# Designing a minibinder against nucleoside 2-deoxyribosyltransferase

The target is nucleoside 2-deoxyribosyltransferase from a Chloroflexota bacterium.

Target sequence: MKIVLTGPSATPYAREYISNAAATLRRSGHEVFVPHEGGWQAPETPSAADRFDFEATYQALREAGLLMAVLDGYTVDDAVAAQIGAFHAHAREGSYPRRIIGILHDTRVAGWDWSGGDRALTPQIRQSILELGQVYPSFRAAMDALESGGV

Starting binder: GLYIQVMENPDGNIIVDILDERGNEFAYEFDEQGNPLRLLVWEYDPDDDSDDYVIYPADEVEPYDLELYKRAKKLAIKYLNQ

The two are predicted to dock like this:
């Protein structure tokens, strides 16, 4: 499956996290585009370098059947939010089925079931994701959902 | 103040990622039992576009900054107990 895997990328650890998640998805047989890697191919050497390429990312968002997005942060990363919006717009144009899988770990801000409401996810982001998929509390939970729904 | 988030990496290890007001990053990694595995430290320099960071092995995690470690471990344990 062609997947865009996106998340915060401003710091070395944020980029390492996403690249490590991409490697796990690739070992499972998926084609994975990572915006900060700038392509579908893993870097030849482990690297936290930011190789963002706007045109490559734009085309990957058009080609992928799945957007997998790490939503962790004080707010959702603005590039991630823009990519969710663009991918959702392509899905509404109806060329083929598309899915969004969100990942949100931090329960202090998690949008699942807290008494204070969904303060971590604005309605625009939350409803864009829920129209096409779901938000999961960990990368492993998201992987389990992907494999179960892969029929 | 500090901005702190707790995540789980693909291997199932718990990450407590800490950003301070100056933009420095301290990423603590713990196993599923709460034992420290490593610490990544990145010191932000606005005049240097380097992503140079230091990785401390497990036995150097706690002594690097004891008070920060205690805070990170408390959050990792809280996450594990959910």
């Amino acid at each position: 499956m062609k997947i865009v895997l996106t998340g915060p990328s401003a710091t070395p650890y944020a980029r390492e996290y996403i690249s490590n998640a991409a490697a796990t998805l690739r070992r499972s047989g998926h084609e994975v585009f990572v915006p900060h890697e700038g392509g579908w191919q893993a870097p030849e050497t482990p690297s936290a370098a930011d190789r963002f390429d706007f045109e490559a990312t734009y085309q990957a968002l058009r080609e992928a059947g799945l957007l997998m997005a790490v939503l962790d942060g004080y707010t959702v990363d603005d590039a991630v939010a823009a990519q969710i919006g663009a991918f959702h717009a392509h899905a509404r144009e109806g060329s083929y089925p598309r899915r969004i899988i969100g990942i949100l770990h931090d329960t202090r801000v998690a949008g699942w079931d807290w008494s204070g409401g969904d303060r971590a996810l604005t309605p625009q982001i939350r409803q864009s994701i829920l129209e096409l998929g779901q938000v999961y509390p960990s990368f492993r939970a998201a992987m389990d959902a992907l494999e179960s729904g892969g029929v | 103040g500090l901005y702190i988030q707790v995540m789980e990496n693909p291997d199932g290890n718990i990450i407590v990622d800490i950003l301070d007001e100056r933009g420095n990053e301290f990423a603590y990694e713990f196993d599923e039992q709460g034992n420290p595995l490593r610490l990544l430290v990145w010191e932000y320099d606005p005049d240097d576009d380097s992503d140079d960071y230091v990785i401390y092995p497990a036995d150097e995690v706690e002594p690097y900054d004891l008070e920060l470690y205690k805070r990170a471990k408390k959050l990792a344990i809280k996450y594990l107990n959910q």

Every structure and every effect on binding described here is a computational prediction, not a measurement.

## Glu8 to Ile and Asp51 to Val

What happens when the binder's Glu8, in strand 1, becomes Ile and its loop residue Asp51 becomes Val? The predicted effect is negative. Originally, Glu8 hydrogen-bonds through its backbone to target Tyr17 and His105, and Asp51 forms a salt bridge with target Arg15. Valine cannot keep that bridge, but this design has no reliable placement, and neither swap can be blamed alone.

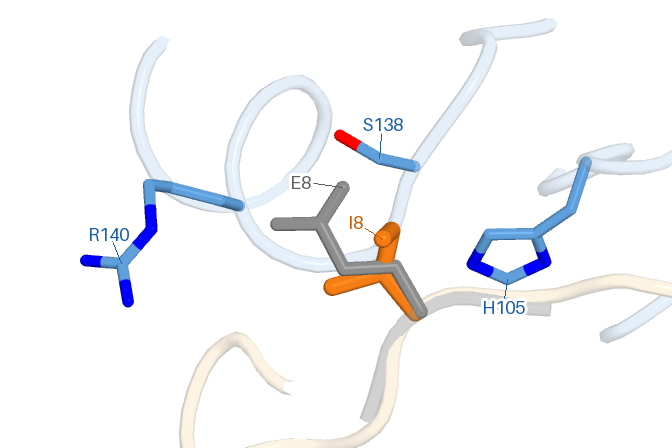
Glu8 to Ile on the earlier pose, near target His105, Ser138 and Arg140, with the old side chain gray, the new one orange and target residues blue. These views use one predicted model apiece and draw its polar contacts as dashes; the description keeps to bonds found in a majority of the models.

## Met7 to Ser

How does Ser fare in place of Met7, in strand 1? It is predicted to be damaging. Methionine rests against target Tyr17, Asp72 and His105. Serine is probably too short and polar to fill that space, though its own contacts are uncertain.

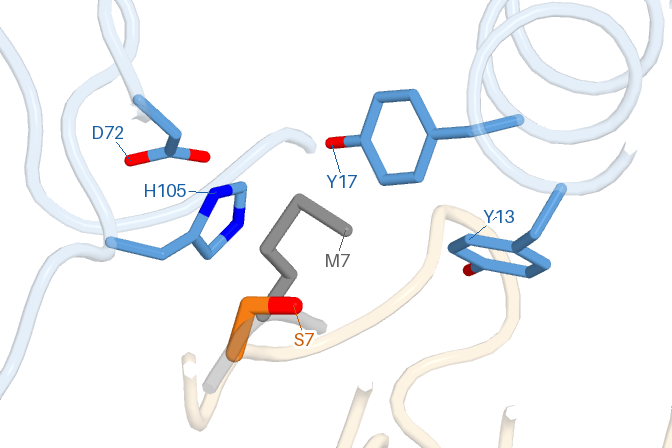
Met7 to Ser, with target Tyr13, Tyr17, Asp72 and His105.

## Asp11 to Asn and Glu25 to Arg

What if loop residue Asp11 becomes Asn and Glu25, in strand 3, becomes Arg? Predicted affinity decreases. Glu25 hydrogen-bonds to target Thr11 and the backbone of target Tyr13, whereas arginine only leans on Thr11. Position 11 makes little contact either way. The binder also shifts and loses its salt bridge to target Arg15, so lost polar contacts may explain the result.

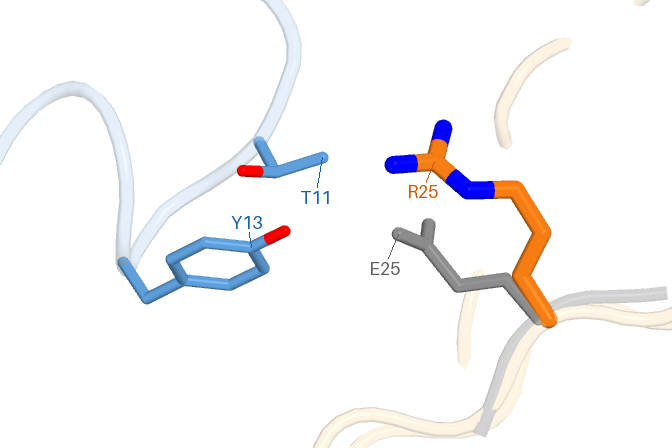
Glu25 to Arg, with the old binder overlaid on the new pose, beside target Thr11 and Tyr13.

## Gln5 to Glu and Met7 to Phe

What follows from swapping Gln5 to Glu and Met7 to Phe in strand 1? The pair is predicted to be advantageous, and this design becomes the incumbent, on which later swaps are made. Phe7 keeps contact with target Tyr17 and His105 and trades Asp72 for Tyr13, placing a ring among aromatic neighbors. Glu5 loses glutamine's hydrogen bond to the backbone of target Gly73 and lies near the like-charged Asp72. Elsewhere, binder Asp11 gains a hydrogen bond to target Asn20. The aromatic fit is a plausible benefit, but this design cannot separate the swaps.

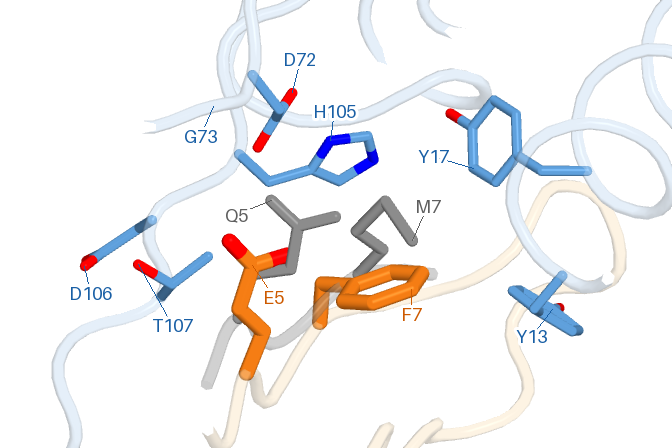
Met7 to Phe and Gln5 to Glu, with target Tyr13, Tyr17, Asp72, Gly73, His105 and Thr107.

## Asn9 to Ser

Does shortening Asn9 to Ser, in strand 1, matter? The swap is computed to be unfavorable. Asparagine only grazes target Tyr13, Tyr17 and Asn20, and serine grazes Tyr17 alone. The cost may be indirect, since binder Asp11 loses its bond to target Asn20.

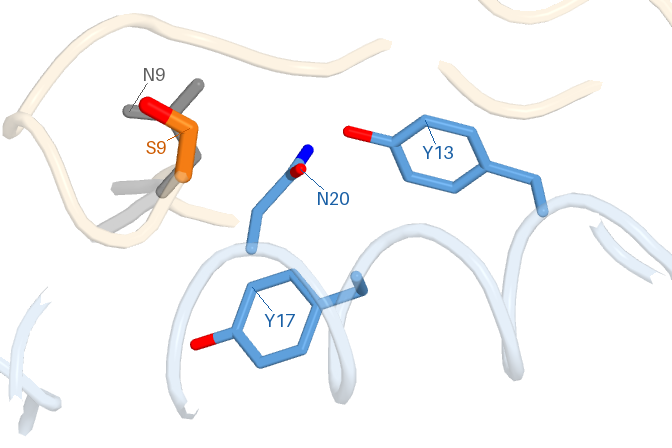
Asn9 to Ser, with target Tyr13, Tyr17 and Asn20.

## Phe7 to Arg

How does Arg compare with the binder's Phe7? It is predicted to destabilize the complex greatly. Arginine reaches target Tyr13, Asp72 and His105 but leaves Tyr17, and the bond from binder Asp11 to target Asn20 disappears. Even with an acid nearby, this site seems to prefer a neutral ring.

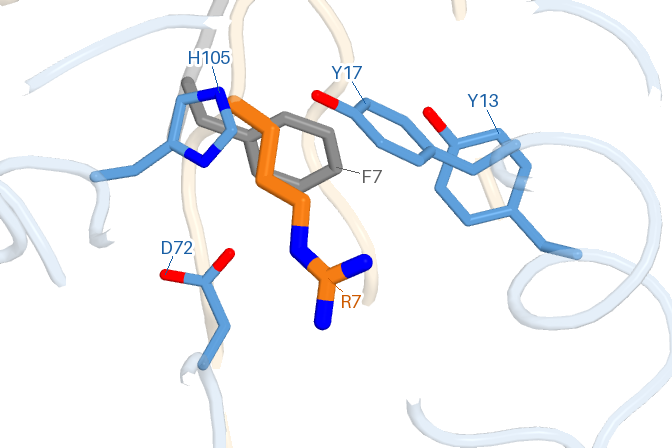
Phe7 to Arg, with target Tyr13, Tyr17, Asp72 and His105.

## Glu8 to Met and Glu25 to Trp

What if the binder's Glu8 becomes Met and its Glu25 becomes Trp? The predicted effect is strongly negative. In the incumbent, Glu8 forms a salt bridge with target Arg140, and Glu25 bonds to the backbone of target Tyr13. Both links vanish in a different pose, with Met8 against target Asp106 and Trp25 across target Thr11, Pro12 and Tyr13. Nonpolar bulk apparently cannot replace these polar anchors.

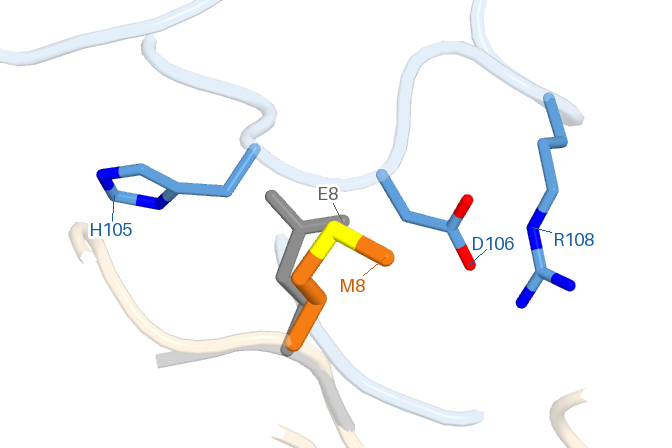
Glu8 to Met, with the old binder overlaid on the new pose, near target His105, Asp106 and Arg108.

## Glu25 to Met

What does Glu25 to Met do on its own? Predicted affinity decreases sharply. Methionine is similar in length but lacks the carboxylate that bonds to the backbone of target Tyr13. No dependable pose emerges, but a likely reason is that exposed backbone amides near the start of a target helix suit an acid.

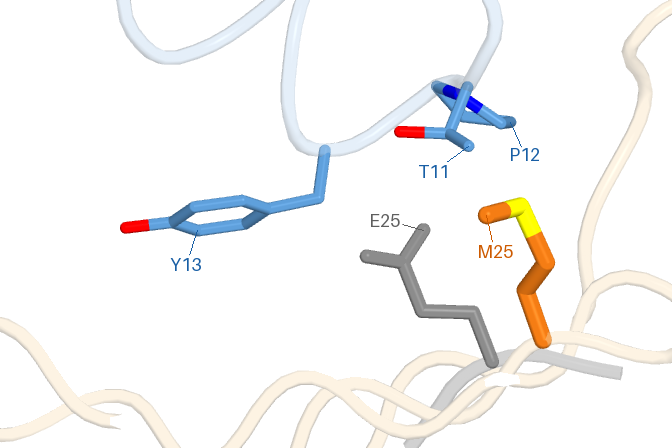
Glu25 to Met, with target Thr11, Pro12 and Tyr13.

## Trp42 to Phe

What comes of trimming Trp42 to Phe in strand 4? The swap is predicted to stabilize the complex and is carried forward. Both rings sit on target Pro12, but now binder Glu25 bonds to target Thr11 and binder Asn9 settles against target Tyr17. The smaller ring may let the surrounding surface fit better.

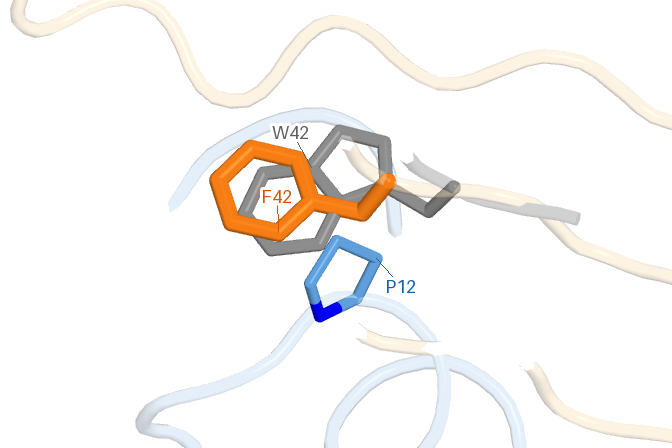
Trp42 to Phe, with target Pro12.

## Leu19 to Phe

And what of enlarging Leu19 to Phe in strand 2? This is computed to be favorable and joins the incumbent. Leucine scarcely reaches target Thr11, while phenylalanine lies against it, plausibly filling a gap. Binder Glu25 gives up its contact with that threonine, and binder Asn9 gains a hydrogen bond to target Tyr13.

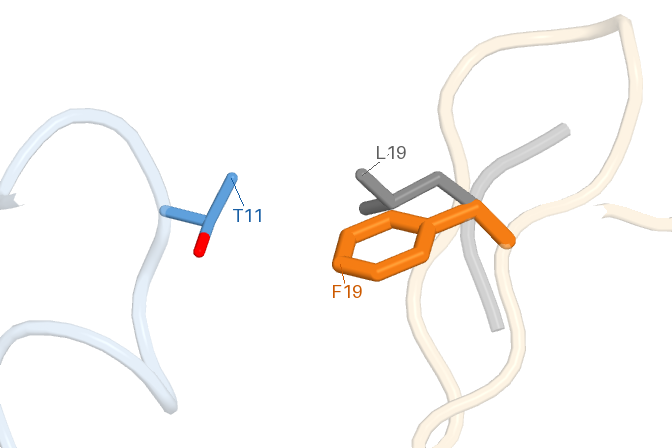
Leu19 to Phe, with target Thr11.

## Lys78 to Tyr

How does the design respond to Lys78 to Tyr in helix 2? The predicted effect is negative. Either side chain touches target Val109, so the contacts do not explain the difference.

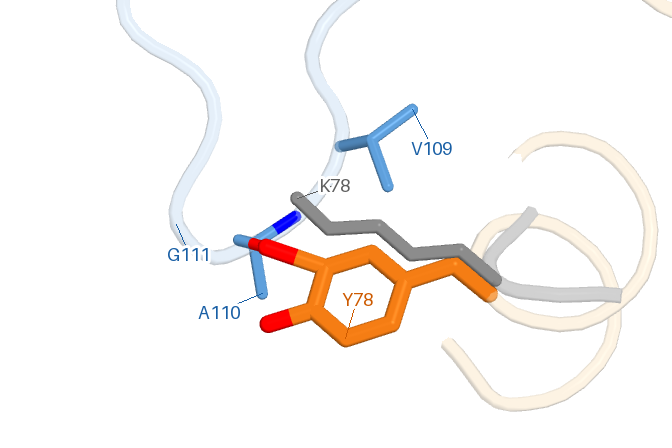
Lys78 to Tyr, with target Val109, Ala110 and Gly111.

## Phe42 to Val

What if the binder's Phe42 shrinks to Val? This is predicted to be very damaging. Valine still meets target Pro12, but binder Glu25 loses its hold on target Tyr13, and binder Glu29 approaches the like-charged target Glu16. A ring here may be needed to keep the sheet suitably positioned.

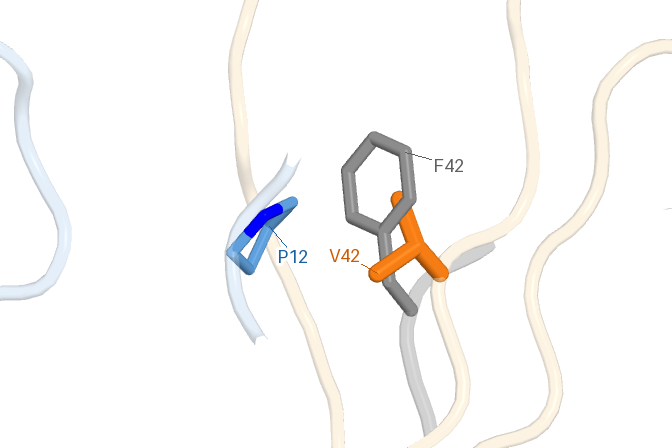
Phe42 to Val, with target Pro12.

## Gly12 to Trp

What is the effect of Gly12 to Trp in strand 2? Predicted affinity decreases. Glycine hardly contacts target Arg140, whereas tryptophan covers both it and Phe139. However, binder Val6 and Tyr79 leave target Val109, suggesting that the new contact comes at the expense of packing elsewhere.

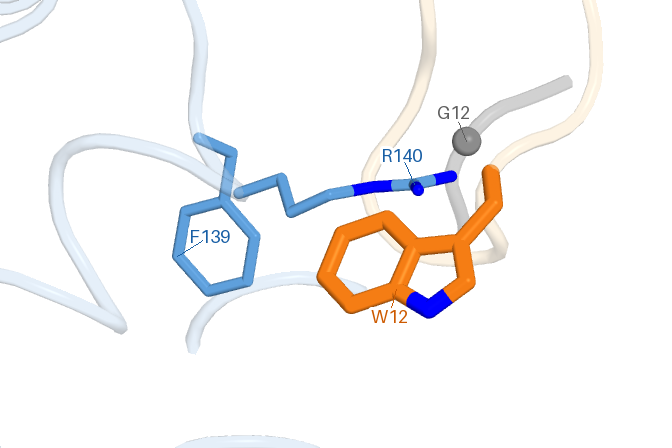
Gly12 to Trp, with target Phe139 and Arg140.

## Glu5 to Asn

How does Asn do in place of the binder's Glu5? It is computed to be unfavorable. In the incumbent, Glu5 merely brushes target Ala110 and Trp112. Asparagine hydrogen-bonds to target Asp72 and the Asp106 backbone, but the binder shifts: its Tyr3 leaves target Trp112, and its bonds from Glu8 to target His105 and from Asn9 to target Tyr13 break. These losses seem to outweigh the gains.

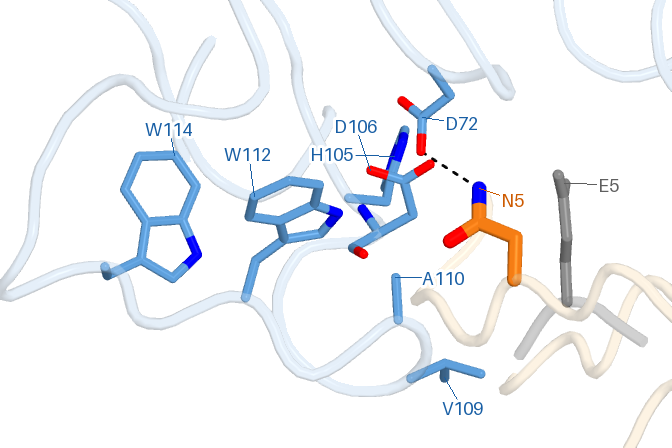
Glu5 to Asn, with target Asp72, His105, Asp106, Ala110 and Trp112.

## Asp11 to Asn

What does the loop swap Asp11 to Asn do by itself? It is predicted to destabilize the complex. The hydrogen bond to target Asn20 fades to a glancing contact, perhaps because a neutral amide is a weaker acceptor than a carboxylate.

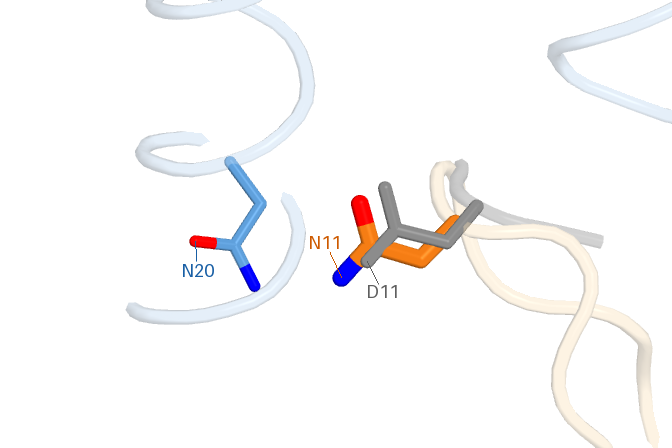
Asp11 to Asn, with target Asn20.

## Tyr79 to Arg

What happens when Tyr79, in helix 2, becomes Arg? The swap is predicted to be tolerated, with about no change, and the incumbent stays. Tyrosine rests on target Val109, while arginine only skims it and Asp106, so this contact appears dispensable.

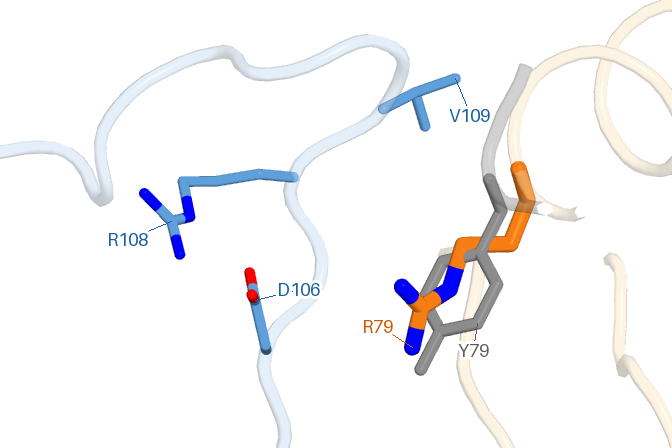
Tyr79 to Arg, with target Asp106, Arg108 and Val109.

## Phe7 to Leu

How does Leu compare with the binder's Phe7? Its predicted effect is negative. Leucine keeps target Tyr17 and His105 but touches Asp72 instead of Tyr13, as methionine does. Hydrophobicity alone seems insufficient: of the residues tried, only phenylalanine is modelled as spanning both tyrosines.

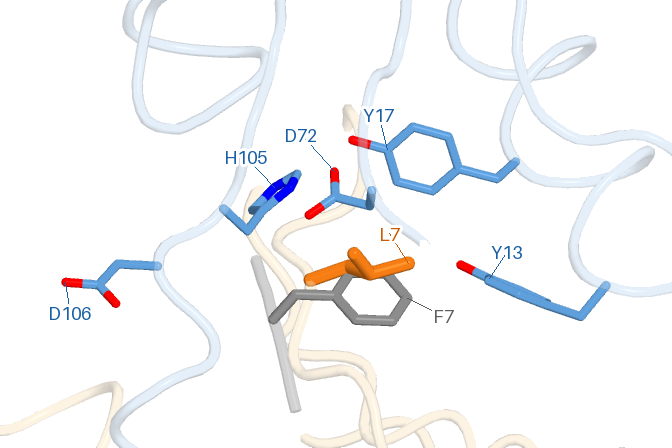
Phe7 to Leu, with target Tyr13, Tyr17, Asp72 and His105.

## The final design and the target's preferences

The best design carries Gln5 to Glu, Met7 to Phe, Leu19 to Phe and Trp42 to Phe. Its predicted affinity is far higher than the starting binder's, and its interface is modelled with confidence.

Final binder: GLYIEVFENPDGNIIVDIFDERGNEFAYEFDEQGNPLRLLVFEYDPDDDSDDYVIYPADEVEPYDLELYKRAKKLAIKYLNQ

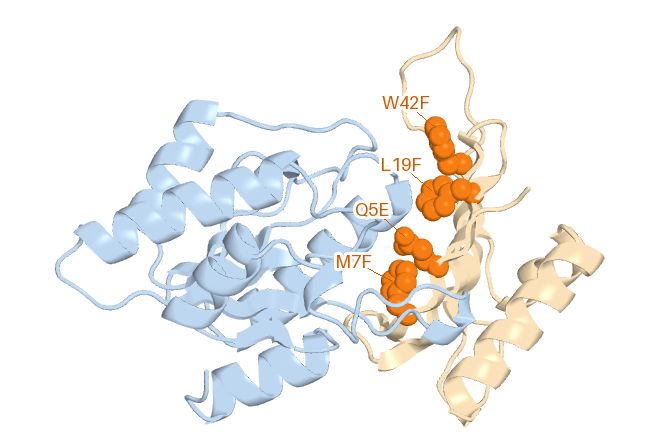
The final complex, with the target pale blue, the binder pale orange and side chains that differ from the start as orange spheres.

The predictions favor phenylalanine at three binder positions: 7, among target Tyr13, Tyr17 and His105; 19, against target Thr11; and 42, on target Pro12, where Trp does less well and Val much worse.

Around these rings they favor acids, with binder Glu25 at the backbone of target Tyr13 and binder Asp11 at target Asn20. The salt bridges from binder Glu8 and Asp51 to target Arg140 and Arg15, respectively, also look worth keeping, although those residues change only in paired swaps. Binder Glu5, Asn9 and Lys78 each outperform the single swap tried against them, while position 79 accepts Tyr or Arg.

The predictions argue against removing the anchoring carboxylates, placing a non-aromatic side chain at position 7 or adding bulk at position 12. A new local contact is unlikely to help if it dislodges the rest of the interface.